# Side-chain changes in a minibinder against the probable cyclase FGR4

The binder covered a stretch of β-sheet on the probable cyclase FGR4 from Gibberella zeae, where small and hydrophobic residues were bordered by loops and a helix bearing polar and charged groups. All structures and binding effects described here were computed and would need confirmation by experiment.

Target sequence: MAVSPEAAAIIQRKKAQYCRFADSNQWDRFDSIMLPSATFLFHNPDGSVITKGDIEYSWSSTKDWVAFFENEFKTMQTIHILGPAEMGQIAPDEIKAIWAVTYHAGTKEHQGGVHGTGGGHYHETWKKVGDDWFMESLRMERLYWKLLSV

Starting binder sequence: MDFKAEFLKLYATYRRLAALVDRIEKQVGDDDETQRTLEAAQRNLHYLHSYIFFFFFFADPDDPKDEPVQRELLRKARRALRRARRAIRKLQS

The predicted pose of the binder on its target:
Amino acid sequence: MAVSPEAAAIIQRKKAQYCRFADSNQWDRFDSIMLPSATFLFHNPDGSVITKGDIEYSWSSTKDWVAFFENEFKTMQTIHILGPAEMGQIAPDEIKAIWAVTYHAGTKEHQGGVHGTGGGHYHETWKKVGDDWFMESLRMERLYWKLLSV
Amino acid sequence: MDFKAEFLKLYATYRRLAALVDRIEKQVGDDDETQRTLEAAQRNLHYLHSYIFFFFFFADPDDPKDEPVQRELLRKARRALRRARRAIRKLQS
Repeated sequence: MAVSPEAAAIIQRKKAQYCRFADSNQWDRFDSIMLPSATFLFHNPDGSVITKGDIEYSWSSTKDWVAFFENEFKTMQTIHILGPAEMGQIAPDEIKAIWAVTYHAGTKEHQGGVHGTGGGHYHETWKKVGDDWFMESLRMERLYWKLLSV
Repeated sequence: MDFKAEFLKLYATYRRLAALVDRIEKQVGDDDETQRTLEAAQRNLHYLHSYIFFFFFFADPDDPKDEPVQRELLRKARRALRRARRAIRKLQS
């Protein structure tokens, strides 16, 4: 079942916006990309959930995902770069997308800041709502990461 | 040094101080000096939080080649914490 050009264009635009909104700290704009009930899972190459202390990188709503990352990103600057999408129609109203990503992150302080780089694959499902498409789920499979001093 | 243990302690401290600053913000006056001090507390807690994020998301605590950058990150985190505590003490006096 082939993904329509119209659906592919919408999903490609919205995933590019995902990166730009995150990179520019426009967290209030993610409701234009994601269902309120969207689910999120970020995991290591071995399948274990990424953690920060007792906090797991797993969320069952866009609101919770946005609140977490908005808080993390307040003094950070990022750039996310995507490869081309792999897309497949899995139901009339559901499309699976896979993206390679690489990203760089640093603090906004000028001198002696830190730099992180990494990447992996986003595995997503997108749901049709009327003539539009919204992200229903995001599984981020982290493959590479490195902390650097600058 | 056990950098993971140090950053776990910093994260626990961050969460307590962030909650405290949120309560202080609701109680303090709107004069310029108080607002500047509140902003300093918030800014330094945000930087501390970023350094904690960089450790848990980007560091490899088991790689000995990463020790210098983890030590530098810890120094920055501890400095941000000291600055945040100073601002908080001023708000509470």

The 93-residue binder laid its second helix across this surface, with Phe53, Phe54, Phe57 and Phe58 facing the strands. Helix 1 met the target loop around Lys52, and helix 3 lay against target Val114 and Lys146 to Ser149. Each candidate was made from, and compared with, the incumbent, meaning the best design up to that point.

## R15K

In predicted binding, the R15K candidate was essentially unchanged. Arg15 in binder helix 1 had formed a salt bridge with target Asp54, whereas lysine kept the charge but found no lasting partner. The bridge therefore seemed to contribute little, and the starting design remained the incumbent.

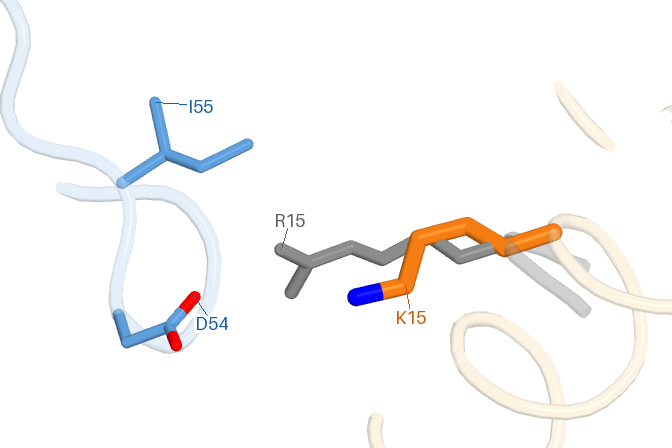
R15K beside target Asp54 and Ile55, with the old side chain in gray, the new one in orange and target residues in blue. These views use one predicted model apiece and draw its polar contacts as dashes; the text follows the consensus of the predictions, so the two can differ.

## F54Y

The F54Y candidate was predicted to associate far less readily than the incumbent and was dropped. Binder Phe54 had rested against target Met76, Ala105 and neighboring strand residues. Tyrosine hydrogen-bonded to the backbone of target Gly106 and Thr107 but lost Met76 and His115. Accommodating the hydroxyl may have drawn the ring out of its hydrophobic seat.

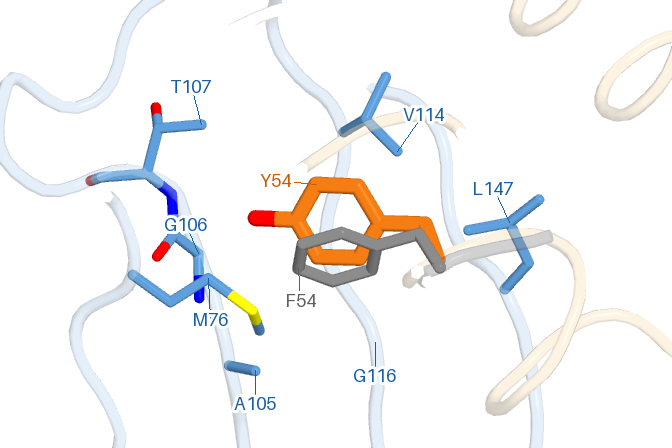
F54Y among target Met76, Ala105, Gly106, Thr107 and Val114.

## R15N/H49S/F57I

With R15N/H49S/F57I, modelled engagement of the target persisted at about the same level, so the incumbent stayed. Binder Asn15 gave up the salt bridge, while Ser49 in helix 2 preserved histidine's hydrogen bonds to target Lys52 and Glu72. Binder Ile57 retained target Tyr57 and the backbone bond to Arg142 but no longer reached Ile50 or Tyr103. Individual gains and losses could have offset one another.

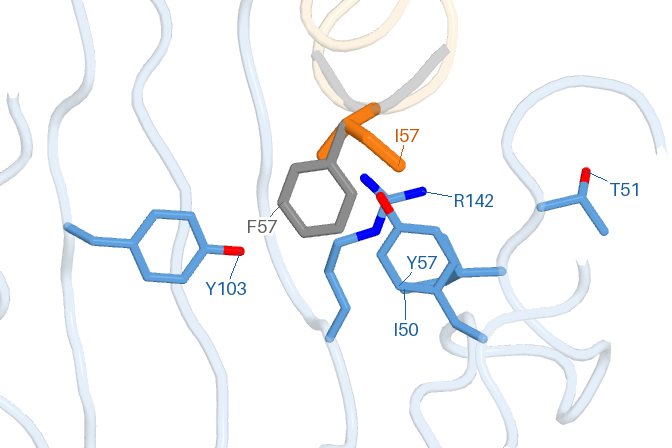
F57I near target Ile50, Tyr57, Tyr103 and Arg142.

## Y11F

The binder bearing Y11F was expected to stick slightly better and became the incumbent. Both rings at this helix 1 position lay against target Lys52 and Ile55, and binder Glu72 gained a contact with target Val114. Removing the hydroxyl may have suited the nonpolar parts of those neighbors, although the local contacts showed no difference.

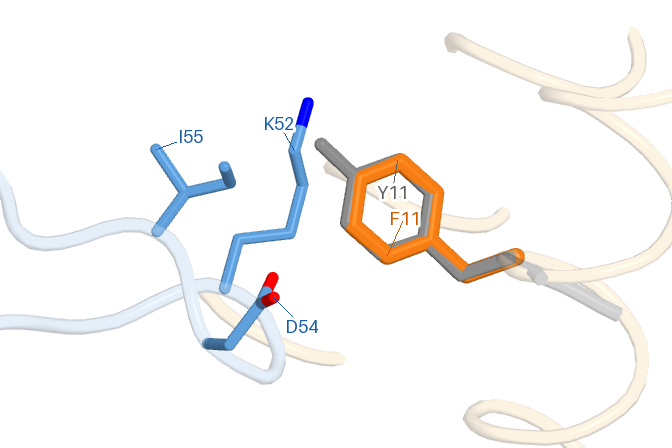
Y11F beside target Lys52, Asp54 and Ile55.

## F58V

Introducing F58V sharply lowered predicted binding, and the change was discarded. At the end of binder helix 2, Phe58 had covered target Tyr103, Ala105, Gly116, Thr117 and Leu147, with a backbone hydrogen bond to Leu147. The valine candidate could not be placed reliably, leaving its contacts unknown. A short, branched side chain was probably unable to span this patch.

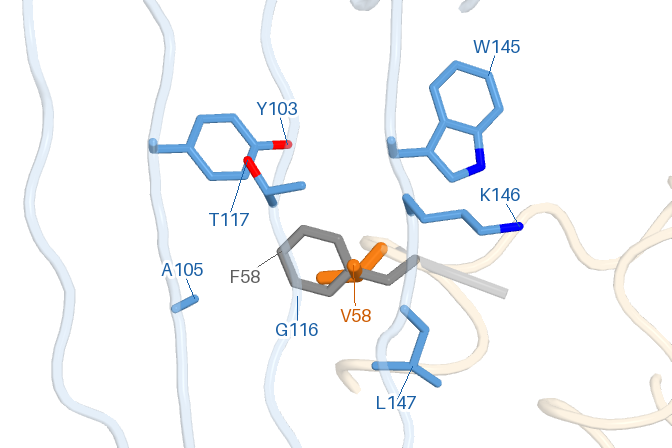
F58V with target Tyr103, Ala105, Gly116 and Leu147.

## F58W

In this binder, F58W was a large setback for computed binding, and Phe58 stayed. Tryptophan reached further, touching target Met76, Trp145 and Lys146 and bonding to the Thr117 backbone, but the backbone bond to target Leu147 disappeared. The larger ring may have displaced the helix end, at a cost the added contacts could not repay.

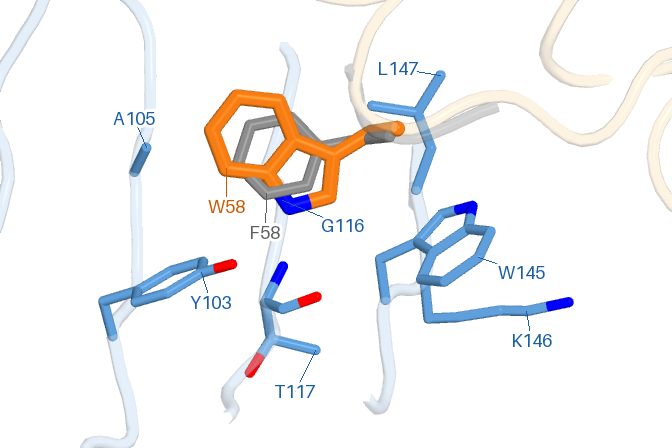
F58W with target Tyr103, Thr117, Trp145 and Leu147.

## H49Q

As far as modelled binding went, the H49Q candidate was about level with the incumbent and was not kept. Binder His49 had hydrogen-bonded to target Lys52 and Glu72. Glutamine bonded to target Asn71 instead while leaning on Glu72, apparently exchanging one polar arrangement for another of similar worth.

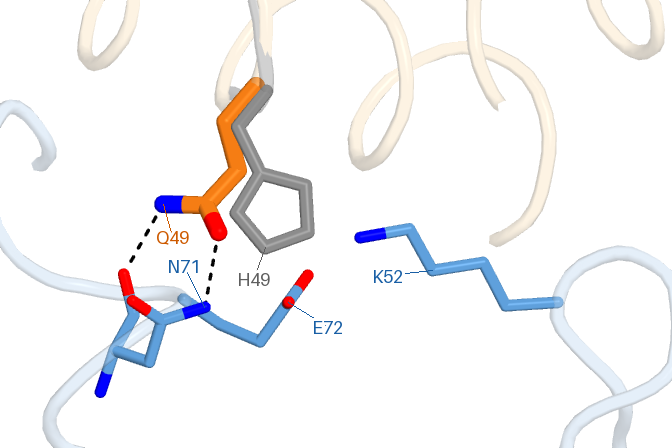
H49Q facing target Lys52, Asn71 and Glu72.

## H49N

The H49N candidate was predicted to associate more readily and became the incumbent, carrying Y11F with it. Binder Asn49 kept the hydrogen bonds to target Lys52 and Glu72, and binder Tyr14 gained one to target Asn71. A compact amide can both donate and accept hydrogen bonds, and it plausibly served the two charged partners while leaving Asn71 accessible.

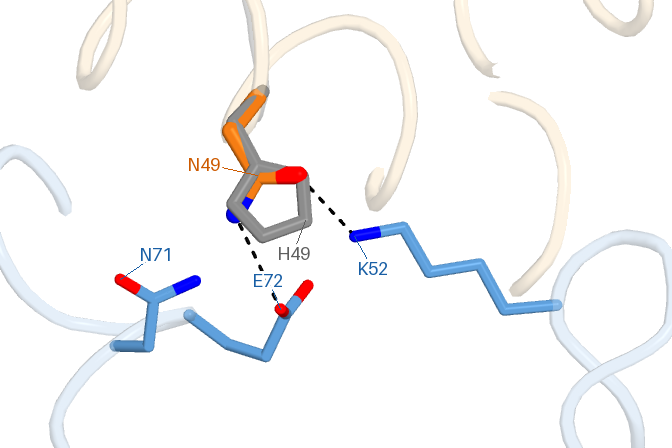
H49N facing target Lys52, Asn71 and Glu72.

## F58M

Computed engagement waned slightly with F58M, which was set aside. Binder Met58 held the backbone bond to target Leu147 and most of the ring's contacts, but lost target Ala105 and Lys146. A flexible hydrophobic chain seemed to cover this patch nearly as well as a flat ring.

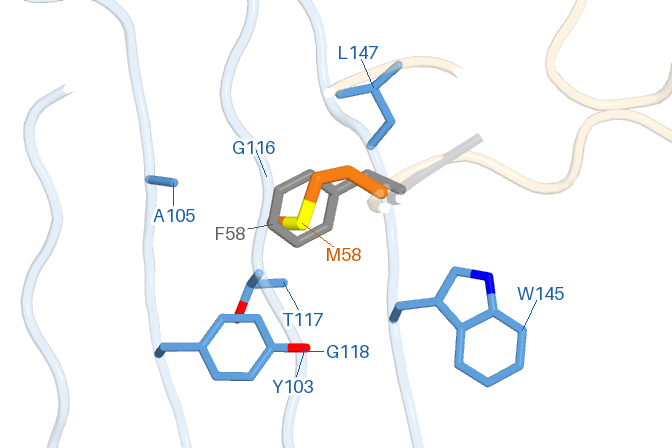
F58M over target Tyr103, Ala105, Gly116, Thr117 and Leu147.

## F53L

The binder bearing F53L was expected to stick about as well as the incumbent, which stayed in place. Binder Phe53 had touched target Glu72 and Met76, and leucine retained only Met76. Hydrophobic contact with the methionine appeared sufficient here, with no need for an aromatic ring.

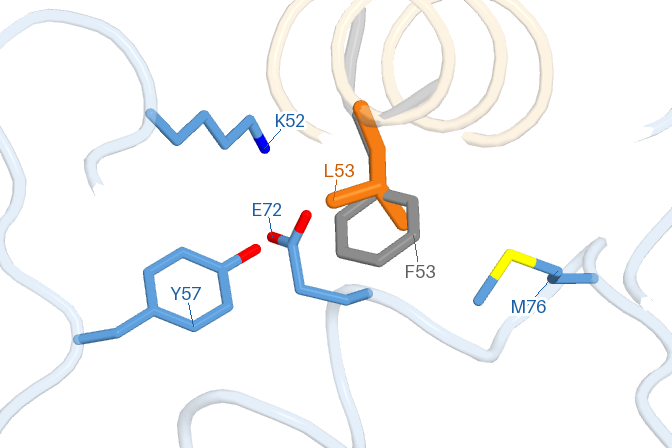
F53L near target Lys52, Tyr57, Glu72 and Met76.

## N49Y

Introducing N49Y greatly lowered predicted binding, so the binder kept Asn49. Tyrosine still hydrogen-bonded to target Lys52 and Glu72, and it also pressed against them and Asn71. However, binder Tyr14 lost its bond to Asn71, and binder His46 and Tyr47 lost packing against target Thr75 and Thr107, respectively. The bulky ring probably crowded this polar edge.

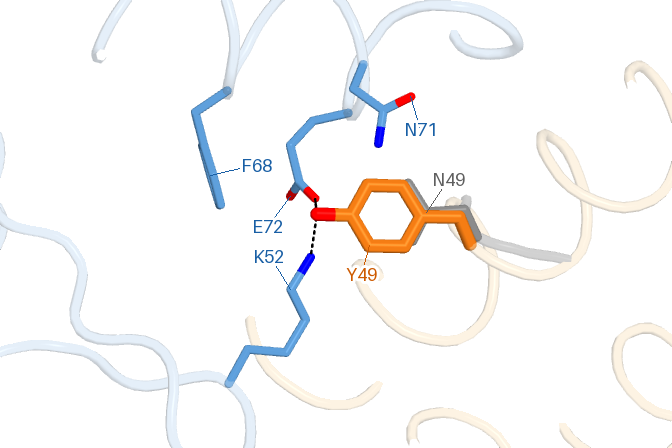
N49Y among target Lys52, Phe68, Asn71 and Glu72.

## F58Y

F58Y was a roughly neutral change for modelled binding and was not carried forward. Binder Tyr58 reproduced the phenylalanine contacts, including the backbone bond to target Leu147. Unlike binder position 54, this site apparently had room for a hydroxyl without disturbing the ring.

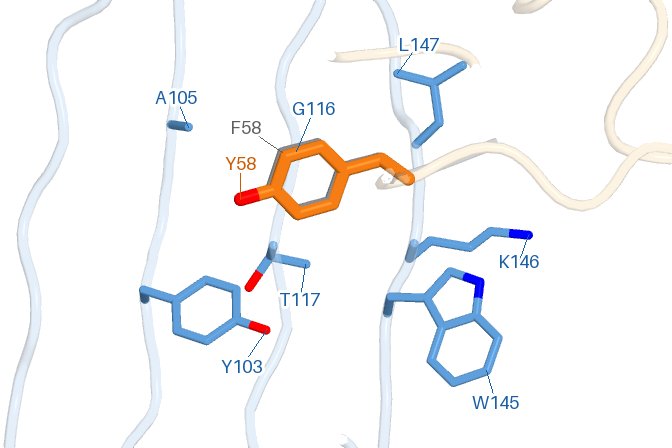
F58Y over target Tyr103, Ala105, Lys146 and Leu147.

## N49Y/F57Y/F58W

In predicted binding, the N49Y/F57Y/F58W candidate was severely impaired, and it was dropped. Binder Tyr49 again pressed into the polar edge, binder Tyr57 traded packing against target Tyr103 for Arg142, and binder Trp58 lacked the backbone bond to target Leu147. N49Y and F58W had each fared badly alone, so the result said little about F57Y.

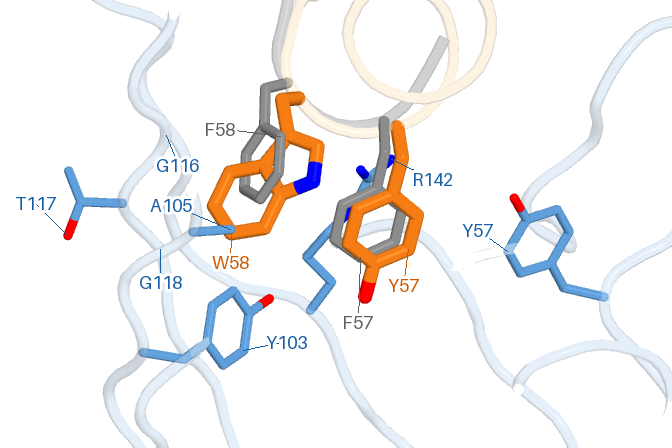
F58W and F57Y with target Tyr57, Tyr103, Ala105 and Arg142.

## D60H/D66E/K76L

The D60H/D66E/K76L candidate was computed to associate slightly more readily and became the incumbent. In the binder loop after helix 2, Asp60 had lacked a stable partner, whereas His60 lay against target Trp145 and hydrogen-bonded to it. In helix 3, Glu66 lost aspartate's salt bridge to target Lys146 and only grazed Leu147. Binder Leu76 replaced lysine's hydrogen bond to target Gly112 with packing and stayed against Val114. The new contacts may have outweighed the lost ones, but no single change could be credited.

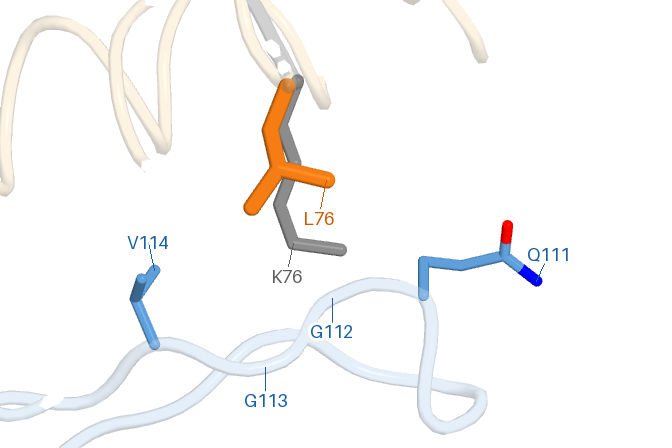
K76L beside target Gln111, Gly112, Gly113 and Val114.

## I52Y/F54T/E66L

Predicted engagement waned steeply with I52Y/F54T/E66L, and the incumbent stood. The binder shifted on the target. Its Tyr52 lost isoleucine's contact with target Lys52, and its Leu66 found no consistent partner. Binder Thr54 left the patch around target Met76 and Ala105 to bond with Lys52 and Glu72. Losing that hydrophobic anchor was a plausible cause, though it was not tested alone.

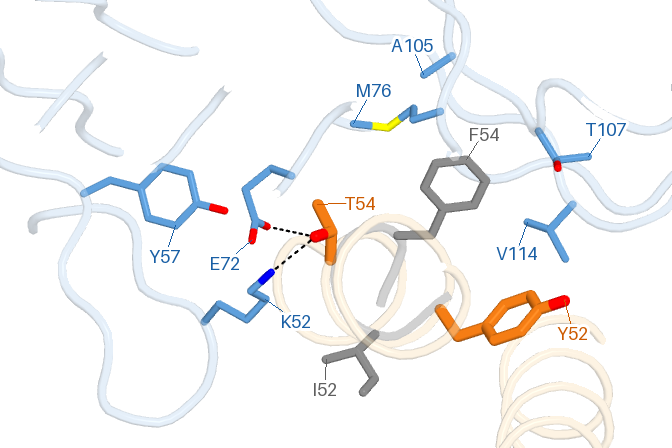
F54T and I52Y with target Lys52, Glu72, Met76 and Ala105.

## F54L/H60N/A80S

The binder bearing F54L/H60N/A80S was expected to stick about as well as the incumbent and did not replace it. Binder Leu54 held target Met76 and Ala105 while losing Gly106, Thr107 and Val114. Binder Asn60 reproduced histidine's contacts with target Trp145, and position 80 in helix 3 made no lasting contact either way. Keeping Met76, which both Tyr54 and Thr54 had lost, may explain why leucine was tolerated in this combination.

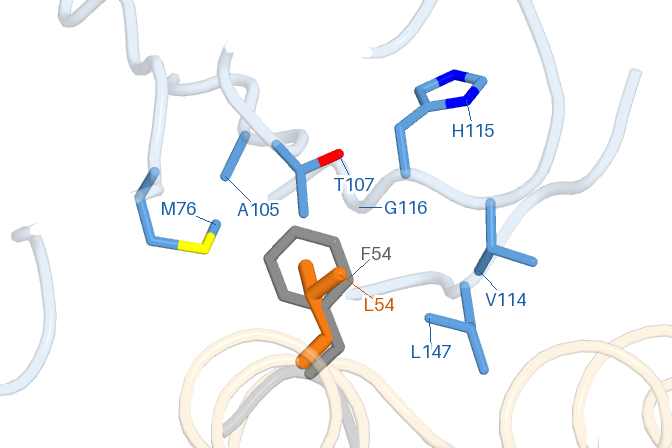
F54L among target Met76, Ala105, Thr107 and Val114.

## Y11F/H49N/D60H/D66E/K76L

The best design overall combined Y11F/H49N/D60H/D66E/K76L. Its predicted binding ranked far above that of the starting design, and its interface was modelled with confidence.

Final binder sequence: MDFKAEFLKLFATYRRLAALVDRIEKQVGDDDETQRTLEAAQRNLHYLNSYIFFFFFFAHPDDPKEEPVQRELLRLARRALRRARRAIRKLQS

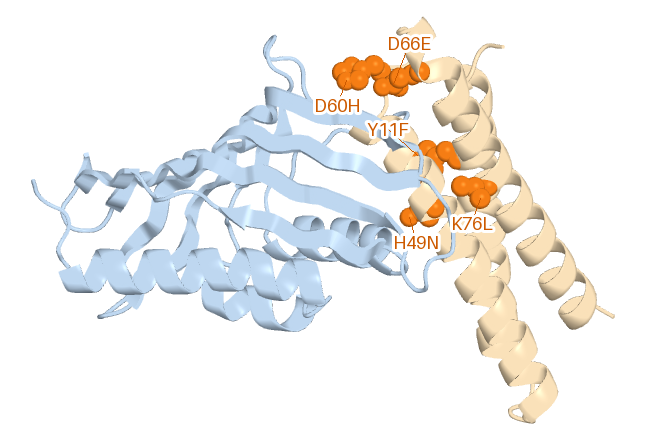
The whole final complex, with the target in pale blue, the binder in pale orange and side chains that differ from the start as orange spheres.

The predictions favored a binder whose second helix set well-fitted hydrophobic side chains on the target's sheet. Binder position 58 did best with phenylalanine or tyrosine and an intact backbone bond to target Leu147, with methionine slightly behind. Position 54 favored a nonpolar group reaching target Met76 and Ala105, either phenylalanine or, in combination, leucine. Binder position 53 accepted leucine, and position 57 accepted isoleucine alongside other changes.

Around that core, the predictions favored a compact polar residue at binder position 49, preferably asparagine, to meet target Lys52 and Glu72. Phenylalanine at binder position 11 gave a small advantage, as did His60, Glu66 and Leu76 together, while the salt bridges to target Asp54 and Lys146 appeared dispensable. The binder residues to avoid were valine or tryptophan at 58, tyrosine at 49 or 54, and probably threonine at 54.